Student: The target is a Rap1a/Tai family immunity protein from Lamprocystis.

Target sequence: MSPTIRSSALATALIAVMSLSAPASAVDDSSFNYETTKDLLAVCAAGMDAQAQVAAAFGCRAFIEATVQYHDAISDRKKLKRLICYPKGATIAGARDVFLAWGQKNADNTKQMNELPVVGLVRSLAQAYPCR

Starting nanobody sequence: QVQLVESGGGLVQAGGSLRLSCAASGSVSSILAMGWYRQAPGKQRELVAAIIMDDWILYADSVKGRFTISRDNAKNTVYLQMNSLKPGDTAVYYCNLIMKANGEVLQYWGQGTQVTVSS

Backbone model:
Amino acid sequence: MSPTIRSSALATALIAVMSLSAPASAVDDSSFNYETTKDLLAVCAAGMDAQAQVAAAFGCRAFIEATVQYHDAISDRKKLKRLICYPKGATIAGARDVFLAWGQKNADNTKQMNELPVVGLVRSLAQAYPCR
Amino acid sequence: QVQLVESGGGLVQAGGSLRLSCAASGSVSSILAMGWYRQAPGKQRELVAAIIMDDWILYADSVKGRFTISRDNAKNTVYLQMNSLKPGDTAVYYCNLIMKANGEVLQYWGQGTQVTVSS
């Protein structure tokens, strides 16, 4: 097959506007270090090549699940006011969709994008699933 | 050792519907993901929809609400119901399979099926 793939990488750089626009030939391995909210948004988003998307799905699911479990456990044990009150039937996949929608709206907020992933995730979920 | 056969493509008017299917045959083992990617002339291949494991479903923003992916695990077949088609959906649609075999992650692509949406 021809080596025209290299030309496509150049075109991708010109068109990419969103923080989640990875070239088809490259995966941003640093996103899997989970250093920032932007990293977690990239891991949770659709748009990677197929094998990277599987790894990202495992990572995103695990991160959201752990965050939800920790929030719930600490709230119950410490009798702290809950930040997130899930409706009946809420799912981890639904939480992902909430987080991604929030990320899309806030992509230009550099401070929020550079916060710890758990901070951005909780912020988005608390907004979508507020407690009374 | 695994073959993917897409079907269901064709020519359709804008606003119409198509249903793609992709059957995996051969030495199919632990499926990690099945899905659909598309490539228009002169563009890079992009994700359309995927089911990862059994329950993690992803859609490209451009198709959300119009396309529905589903899978028949007994038949190792993935479907893409495409409603409210637009000329911008015109592309070759490729089935993708990611599976785990013998401790390795393996990827397979179909030959592609053309979808053409006329205005």

Tutor: All structures and binding outcomes here are computed, and none has been checked by experiment.

Student: Numbering each chain sequentially, the first round pairs p.Asp55Ser with p.Leu106Phe in the nanobody. Asp55, in CDR2, forms a salt bridge with target Arg61, while Leu106, in CDR3, has no stable contact. What happens?

Tutor: Predicted binding is much weaker, with no reliable pose, so the starting design remains the incumbent. Serine cannot pair charges with arginine, which is a plausible cause, but the two mutations are not separated.

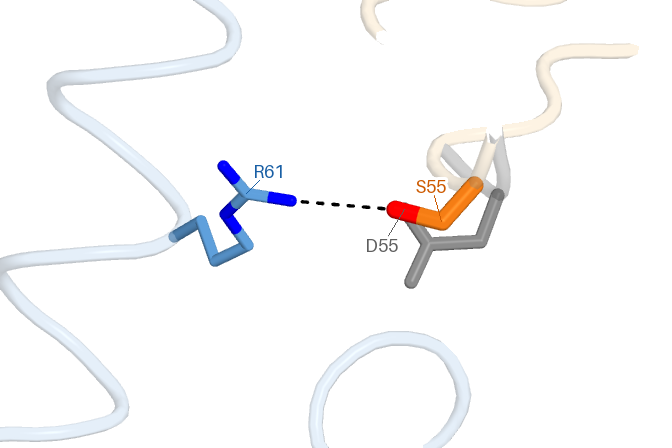
Binder p.Asp55Ser beside target Arg61, with the old side chain gray, the new one orange and the target residue blue. Each close-up shows one of several predicted models, with close polar atoms joined by dashes; the text goes by what most predictions agree on, which may be fewer bonds.

Student: What about p.Val105Asn? This CDR3 valine only grazes target Gln51.

Tutor: Predicted affinity is higher, and this becomes the incumbent. Asn105 makes no lasting contact, so the contacts leave the gain unexplained. A polar side chain may suit this part of the loop.

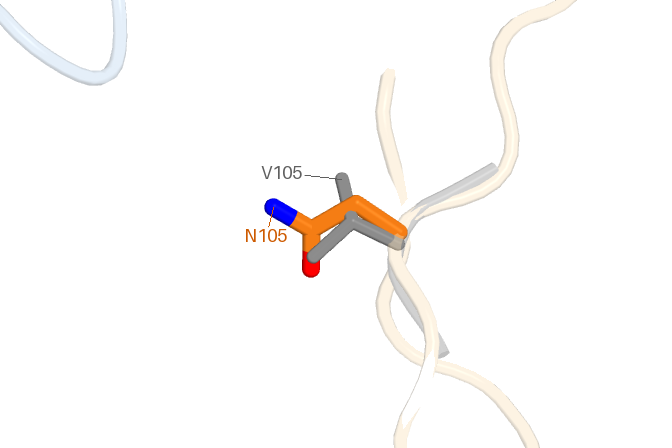
Binder p.Val105Asn, with the old binder laid onto the new pose and no target residue near enough to draw.

Student: Next is p.Ile52Tyr in CDR2, where isoleucine rests against the target's helical Gln53, Val54 and Ala57.

Tutor: The modelled interface deteriorates sharply, and the mutation is dropped. No dependable pose emerges. The larger ring may be hard to accommodate in this sequence, though there are no contacts to confirm that.

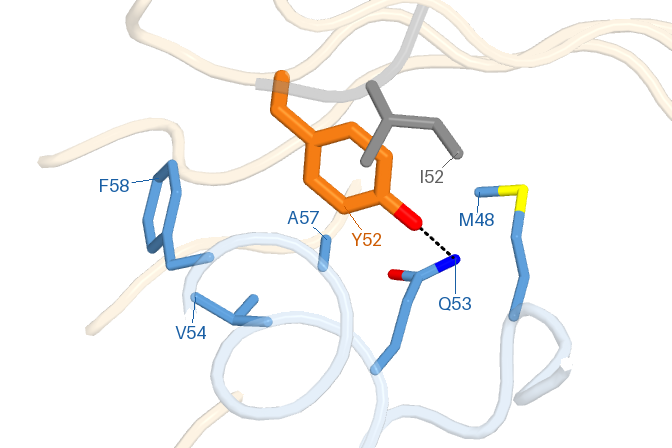
Binder p.Ile52Tyr with target Met48, Gln53, Val54, Ala57 and Phe58.

Student: In CDR3, Ile98 lies against target Ala50 and Gln51. How does p.Ile98Trp fare?

Tutor: Predicted binding is far weaker, and the binder's placement becomes uncertain. Tryptophan probably needs more room than this helix surface leaves. Ile98 stays.

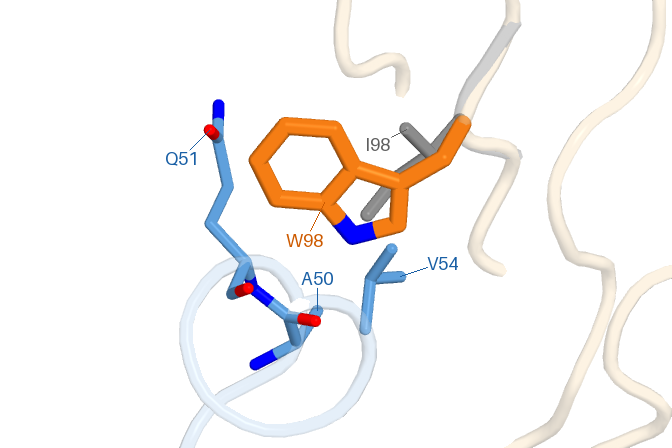
Binder p.Ile98Trp laid onto the earlier pose, with target Ala50, Gln51 and Val54.

Student: And p.Asn105Ala, replacing the asparagine that has no regular target partner?

Tutor: Predicted affinity is lower, so Asn105 is kept. Alanine finds no partner either, but the pose shifts and binder Ile98 loses its packing against target Ala50 and Gln51. Since asparagine outperforms both valine and alanine, it may help position CDR3 indirectly.

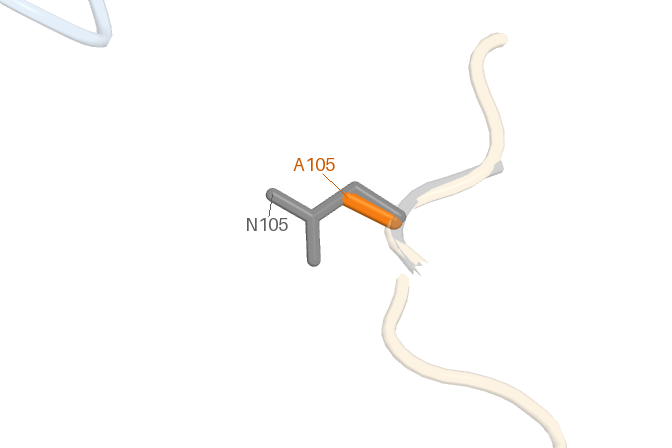
Binder p.Asn105Ala, with the old binder laid onto the new pose and no target residue within drawing range.

Student: This round combines p.Trp56Tyr and p.Tyr108His. Trp56, in CDR2, nestles among target Ala57, Cys60, Arg61, Ile92, Ala93 and Arg96. Tyr108, in CDR3, has no consistent contact.

Tutor: The modelled interface deteriorates badly, leaving no trustworthy pose, and neither mutation is kept. Tyrosine's smaller ring may underfill the space among those helical residues, although His108 could also contribute.

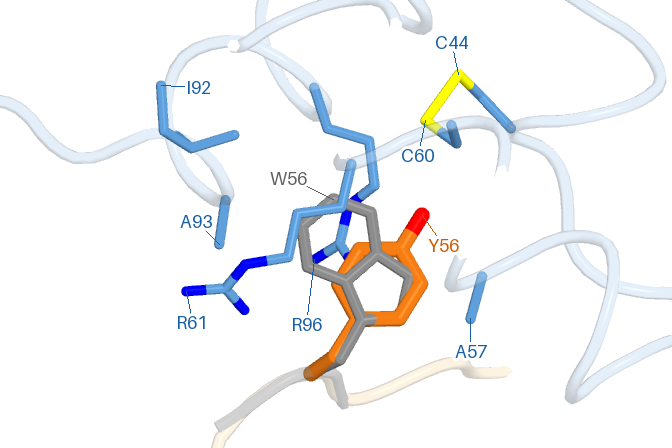
Binder p.Trp56Tyr laid onto the earlier pose, with target Cys44, Ala57, Cys60, Arg61, Ile92, Ala93 and Arg96.

Student: What of p.Ile57Gln with p.Tyr108Asp? Ile57, in CDR2, hydrogen-bonds through its backbone to target Arg96, and Tyr108 again has no firm contact.

Tutor: Both are discarded, because predicted binding is much weaker. The complex has no well-defined arrangement. Glutamine keeps the same backbone groups, so that bond offers no direct explanation. Replacing either hydrophobic side chain with a polar one might unsettle its loop.

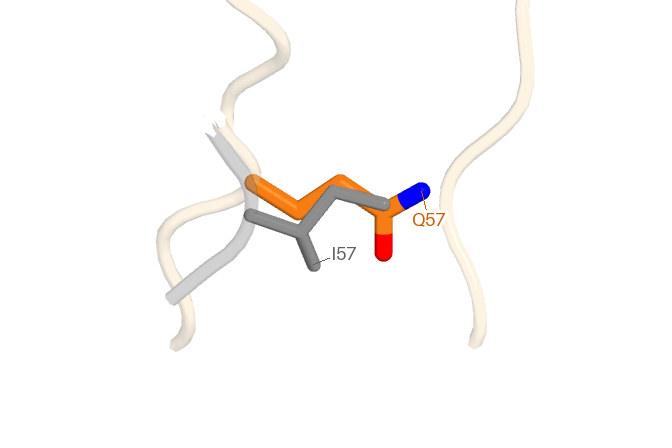
Binder p.Ile57Gln, with no target residue close enough to show.

Student: Now p.Ile52Val and p.Tyr59Lys, both in CDR2. Ile52 covers target Gln53, Val54 and Ala57, while Tyr59 just brushes Ala46 in a target loop.

Tutor: Predicted affinity is lower, and the incumbent stands. Val52 retains only Ala57, and Lys59 has no stable contact, although binder Tyr37 gains a hydrogen bond to target Gln53. Valine seems too short to cover the patch, but the lysine may share responsibility.

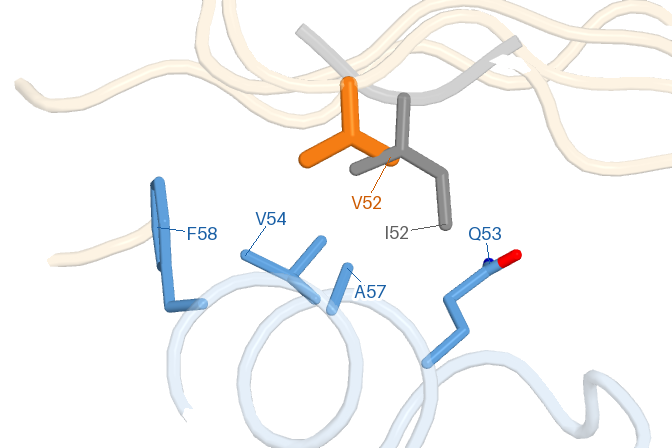
Binder p.Ile52Val with target Gln53, Val54, Ala57 and Phe58.

Student: Ala33, in CDR1, makes slight contact with target Val54. What does p.Ala33Leu do?

Tutor: The modelled interface deteriorates severely, with no credible pose, so alanine stays. Light contact need not mean spare room: leucine may crowd the target helix or neighbouring binder side chains.

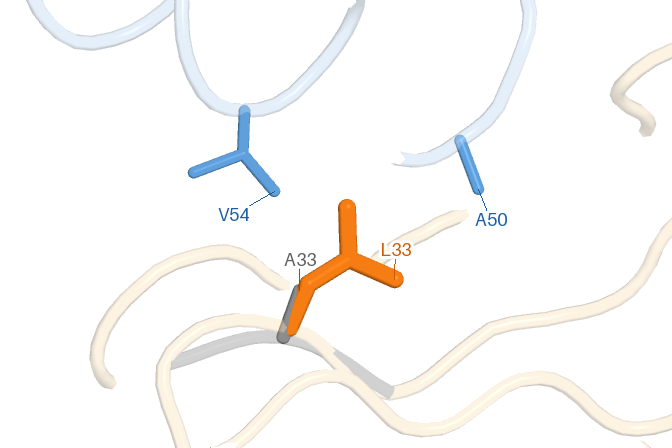
Binder p.Ala33Leu laid onto the earlier pose, with target Ala50 and Val54.

Student: Then comes p.Ile57Leu with p.Tyr108Phe. Ile57 has its backbone bond to target Arg96, and Tyr108 lacks a steady partner.

Tutor: Predicted binding is essentially unchanged, and the incumbent is retained. Leu57 preserves the backbone bond, and Phe108 still has no regular contact. Conserving the aliphatic and aromatic character of these positions seems to be tolerated.

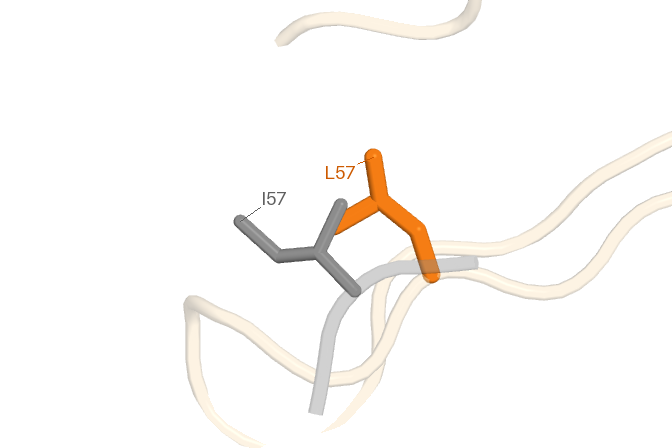
Binder p.Ile57Leu, with no target residue near enough to include.

Student: How about p.Ile52Met and p.Met53Asp in CDR2? Ile52 sits against target Gln53, Val54 and Ala57, and Met53 against target Phe58.

Tutor: Predicted affinity is far lower, no pose is reliable, and both are rejected. Aspartate would put a charge against a hydrophobic ring, while methionine at 52 is more flexible than isoleucine. Either could be costly.

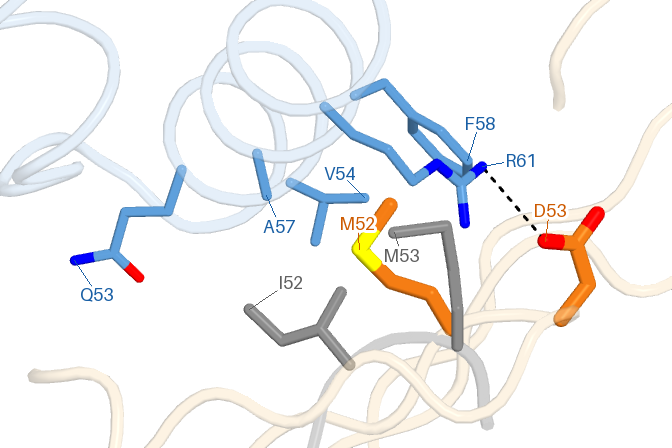
Binder p.Ile52Met and p.Met53Asp with target Gln53, Val54, Ala57, Phe58 and Arg61.

Student: At the base of CDR3, Asn96 skims target Ala50. What follows from p.Asn96Phe?

Tutor: Much weaker predicted binding, and no settled pose. A rigid phenyl ring probably cannot fit where the target helix comes so close. Asn96 remains.

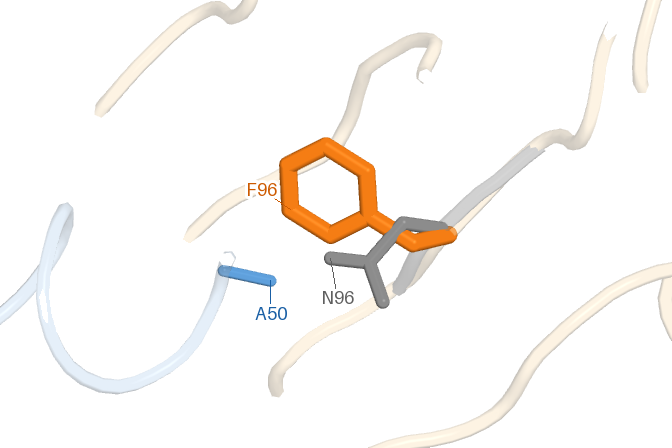
Binder p.Asn96Phe laid onto the earlier pose, with target Ala50.

Student: What about p.Gln107Glu, where the CDR3 glutamine leans on target Gln51?

Tutor: The modelled interface improves, and Glu107 joins Asn105 in the incumbent. It touches target Ala50 and Gln51 only lightly, so added packing does not explain the gain. A carboxylate might suit the nearby glutamine amide, but no hydrogen bond appears in this model.

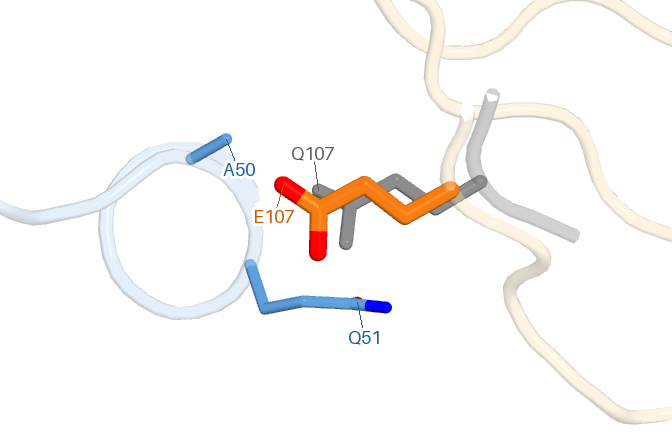
Binder p.Gln107Glu with target Ala50 and Gln51.

Student: With Glu107 in place, the next round is p.Ile52Tyr. The isoleucine still contacts target Gln53, Val54 and Ala57.

Tutor: Predicted binding is again far weaker, without a dependable pose, and Ile52 stays. The CDR3 mutation is evidently not enough to make tyrosine acceptable in CDR2.

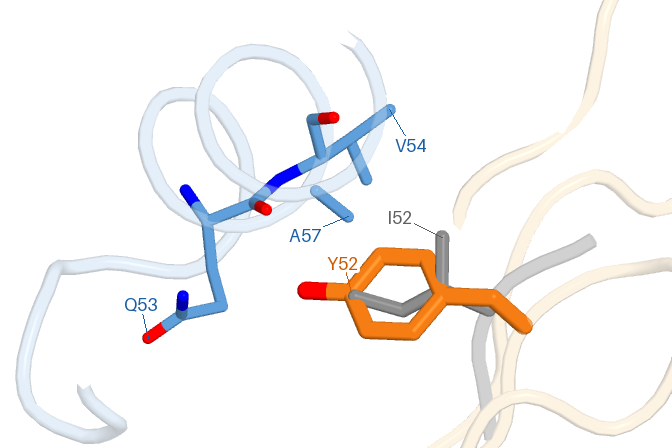
Binder p.Ile52Tyr laid onto the earlier pose, with target Gln53, Val54 and Ala57.

Student: And p.Met99Gln, at a CDR3 position with no persistent target contact?

Tutor: Predicted affinity is about the same, so the mutation is not adopted. Glutamine does not engage the target either, which probably explains why the added polarity matters little.

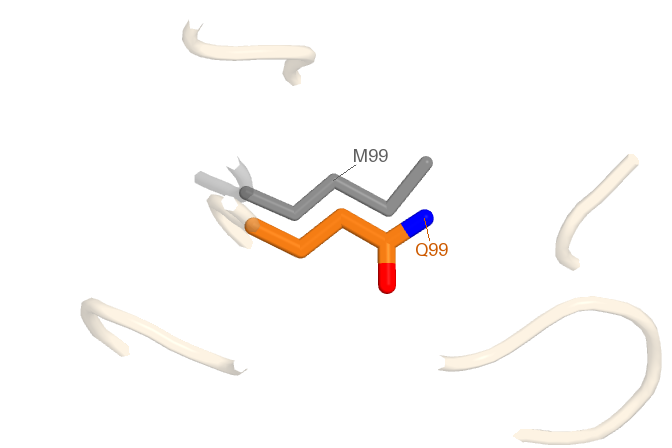
Binder p.Met99Gln, with no target residue close enough to draw.

Student: In CDR1, Leu32 rests on target Val54. How does p.Leu32Trp compare?

Tutor: The modelled interface deteriorates, and leucine is kept. Trp32 holds Val54 and also reaches target Phe58, but binder Met53 loses its packing against target Arg61. The larger ring may win its extra contact by displacing a useful neighbour.

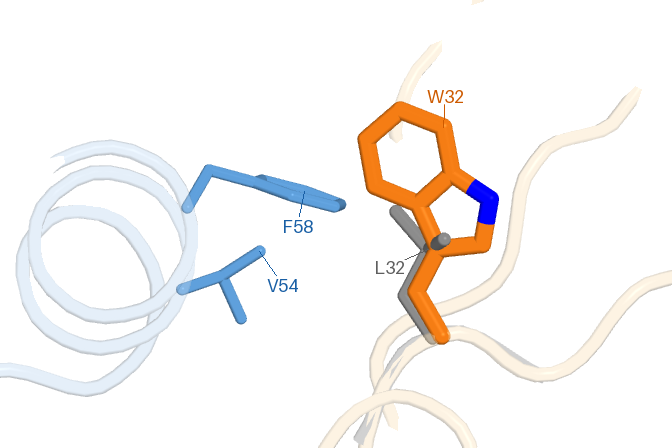
Binder p.Leu32Trp with target Val54 and Phe58.

Student: This round joins p.Ile52Tyr and p.Asp54Glu in CDR2. Ile52 meets target Gln53, Val54 and Ala57, and Asp54 has no stable contact.

Tutor: Predicted binding is stronger, and both enter the incumbent. Tyr52 covers the same patch, while Glu54 has no lasting contact. Binder Glu107 gains a hydrogen bond to target Gln51, and binder Tyr37 loses its bond to the backbone of target Ala50. Tyrosine alone fares badly in this same background, so Glu54 makes the difference to how it is tolerated, perhaps by adjusting the loop. Glu54 is untested alone, so tyrosine's own contribution is unknown.

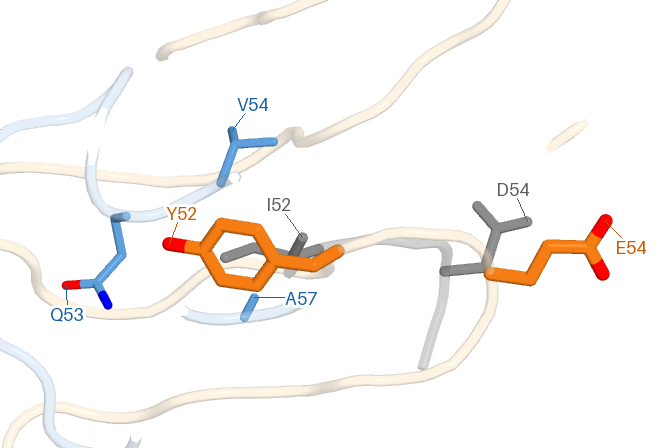
Binder p.Ile52Tyr and p.Asp54Glu with target Gln53, Val54 and Ala57.

Student: What about p.Leu32Gly with p.Tyr52Phe? Leu32 contacts target Val54, and Tyr52 lies across Gln53, Val54 and Ala57.

Tutor: Predicted affinity is much lower, the pose is unresolved, and neither is carried forward. Glycine removes a hydrophobic side chain and may loosen CDR1, while phenylalanine removes the hydroxyl. Their effects cannot be disentangled.

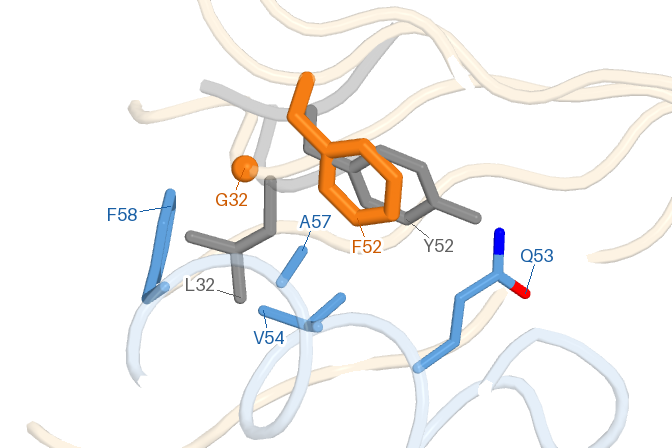
Binder p.Tyr52Phe and p.Leu32Gly with target Gln53, Val54, Ala57 and Phe58.

Student: Which design is best overall?

Tutor: The one carrying p.Ile52Tyr, p.Asp54Glu, p.Val105Asn and p.Gln107Glu. Its predicted binding is far stronger than the starting design's, and its interface is modelled with confidence.

Final sequence: QVQLVESGGGLVQAGGSLRLSCAASGSVSSILAMGWYRQAPGKQRELVAAIYMEDWILYADSVKGRFTISRDNAKNTVYLQMNSLKPGDTAVYYCNLIMKANGENLEYWGQGTQVTVSS

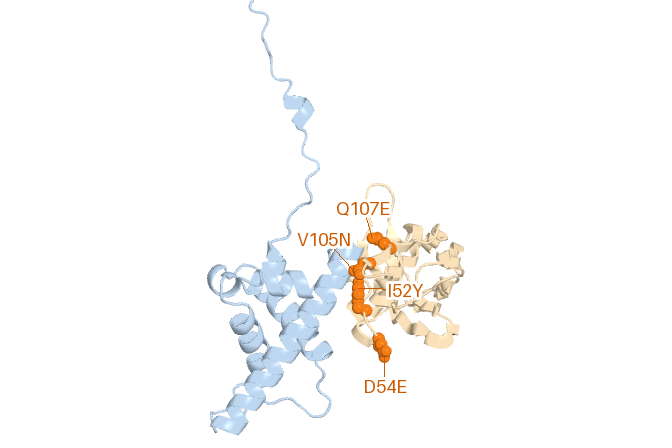
The whole final complex, with the target pale blue, the binder pale orange and side chains that differ from the start as orange spheres.

Student: So what does this target want from a binder?

Tutor: The predictions favor close, largely hydrophobic coverage of the target helix spanning Ala50 to Arg61, supported by polar contacts. In CDR2, they favor Trp56 reaching across to target Ile92, Ala93 and Arg96, an acidic Asp55 facing target Arg61, and a hydrophobic Met53 against target Phe58, though these positions are tested only in paired mutations. Position 57 supplies a backbone bond to target Arg96 and accepts isoleucine or leucine. Position 52 suits isoleucine, or tyrosine accompanied by Glu54.

Medium-sized aliphatic side chains at binder 32 and 98 cover target Val54. In the final model, Glu107 and the backbone of Asn105 hydrogen-bond to target Gln51. Binder Tyr37 and Trp109 meet target Ala50, Leu47 and Leu58 meet target Ala46 and Gln53, and Asp61 hydrogen-bonds to target Gln104.

The predictions disfavor added bulk at binder 32, 33, 96 and 98, alanine at 105, and tyrosine at 52 without its partner mutation.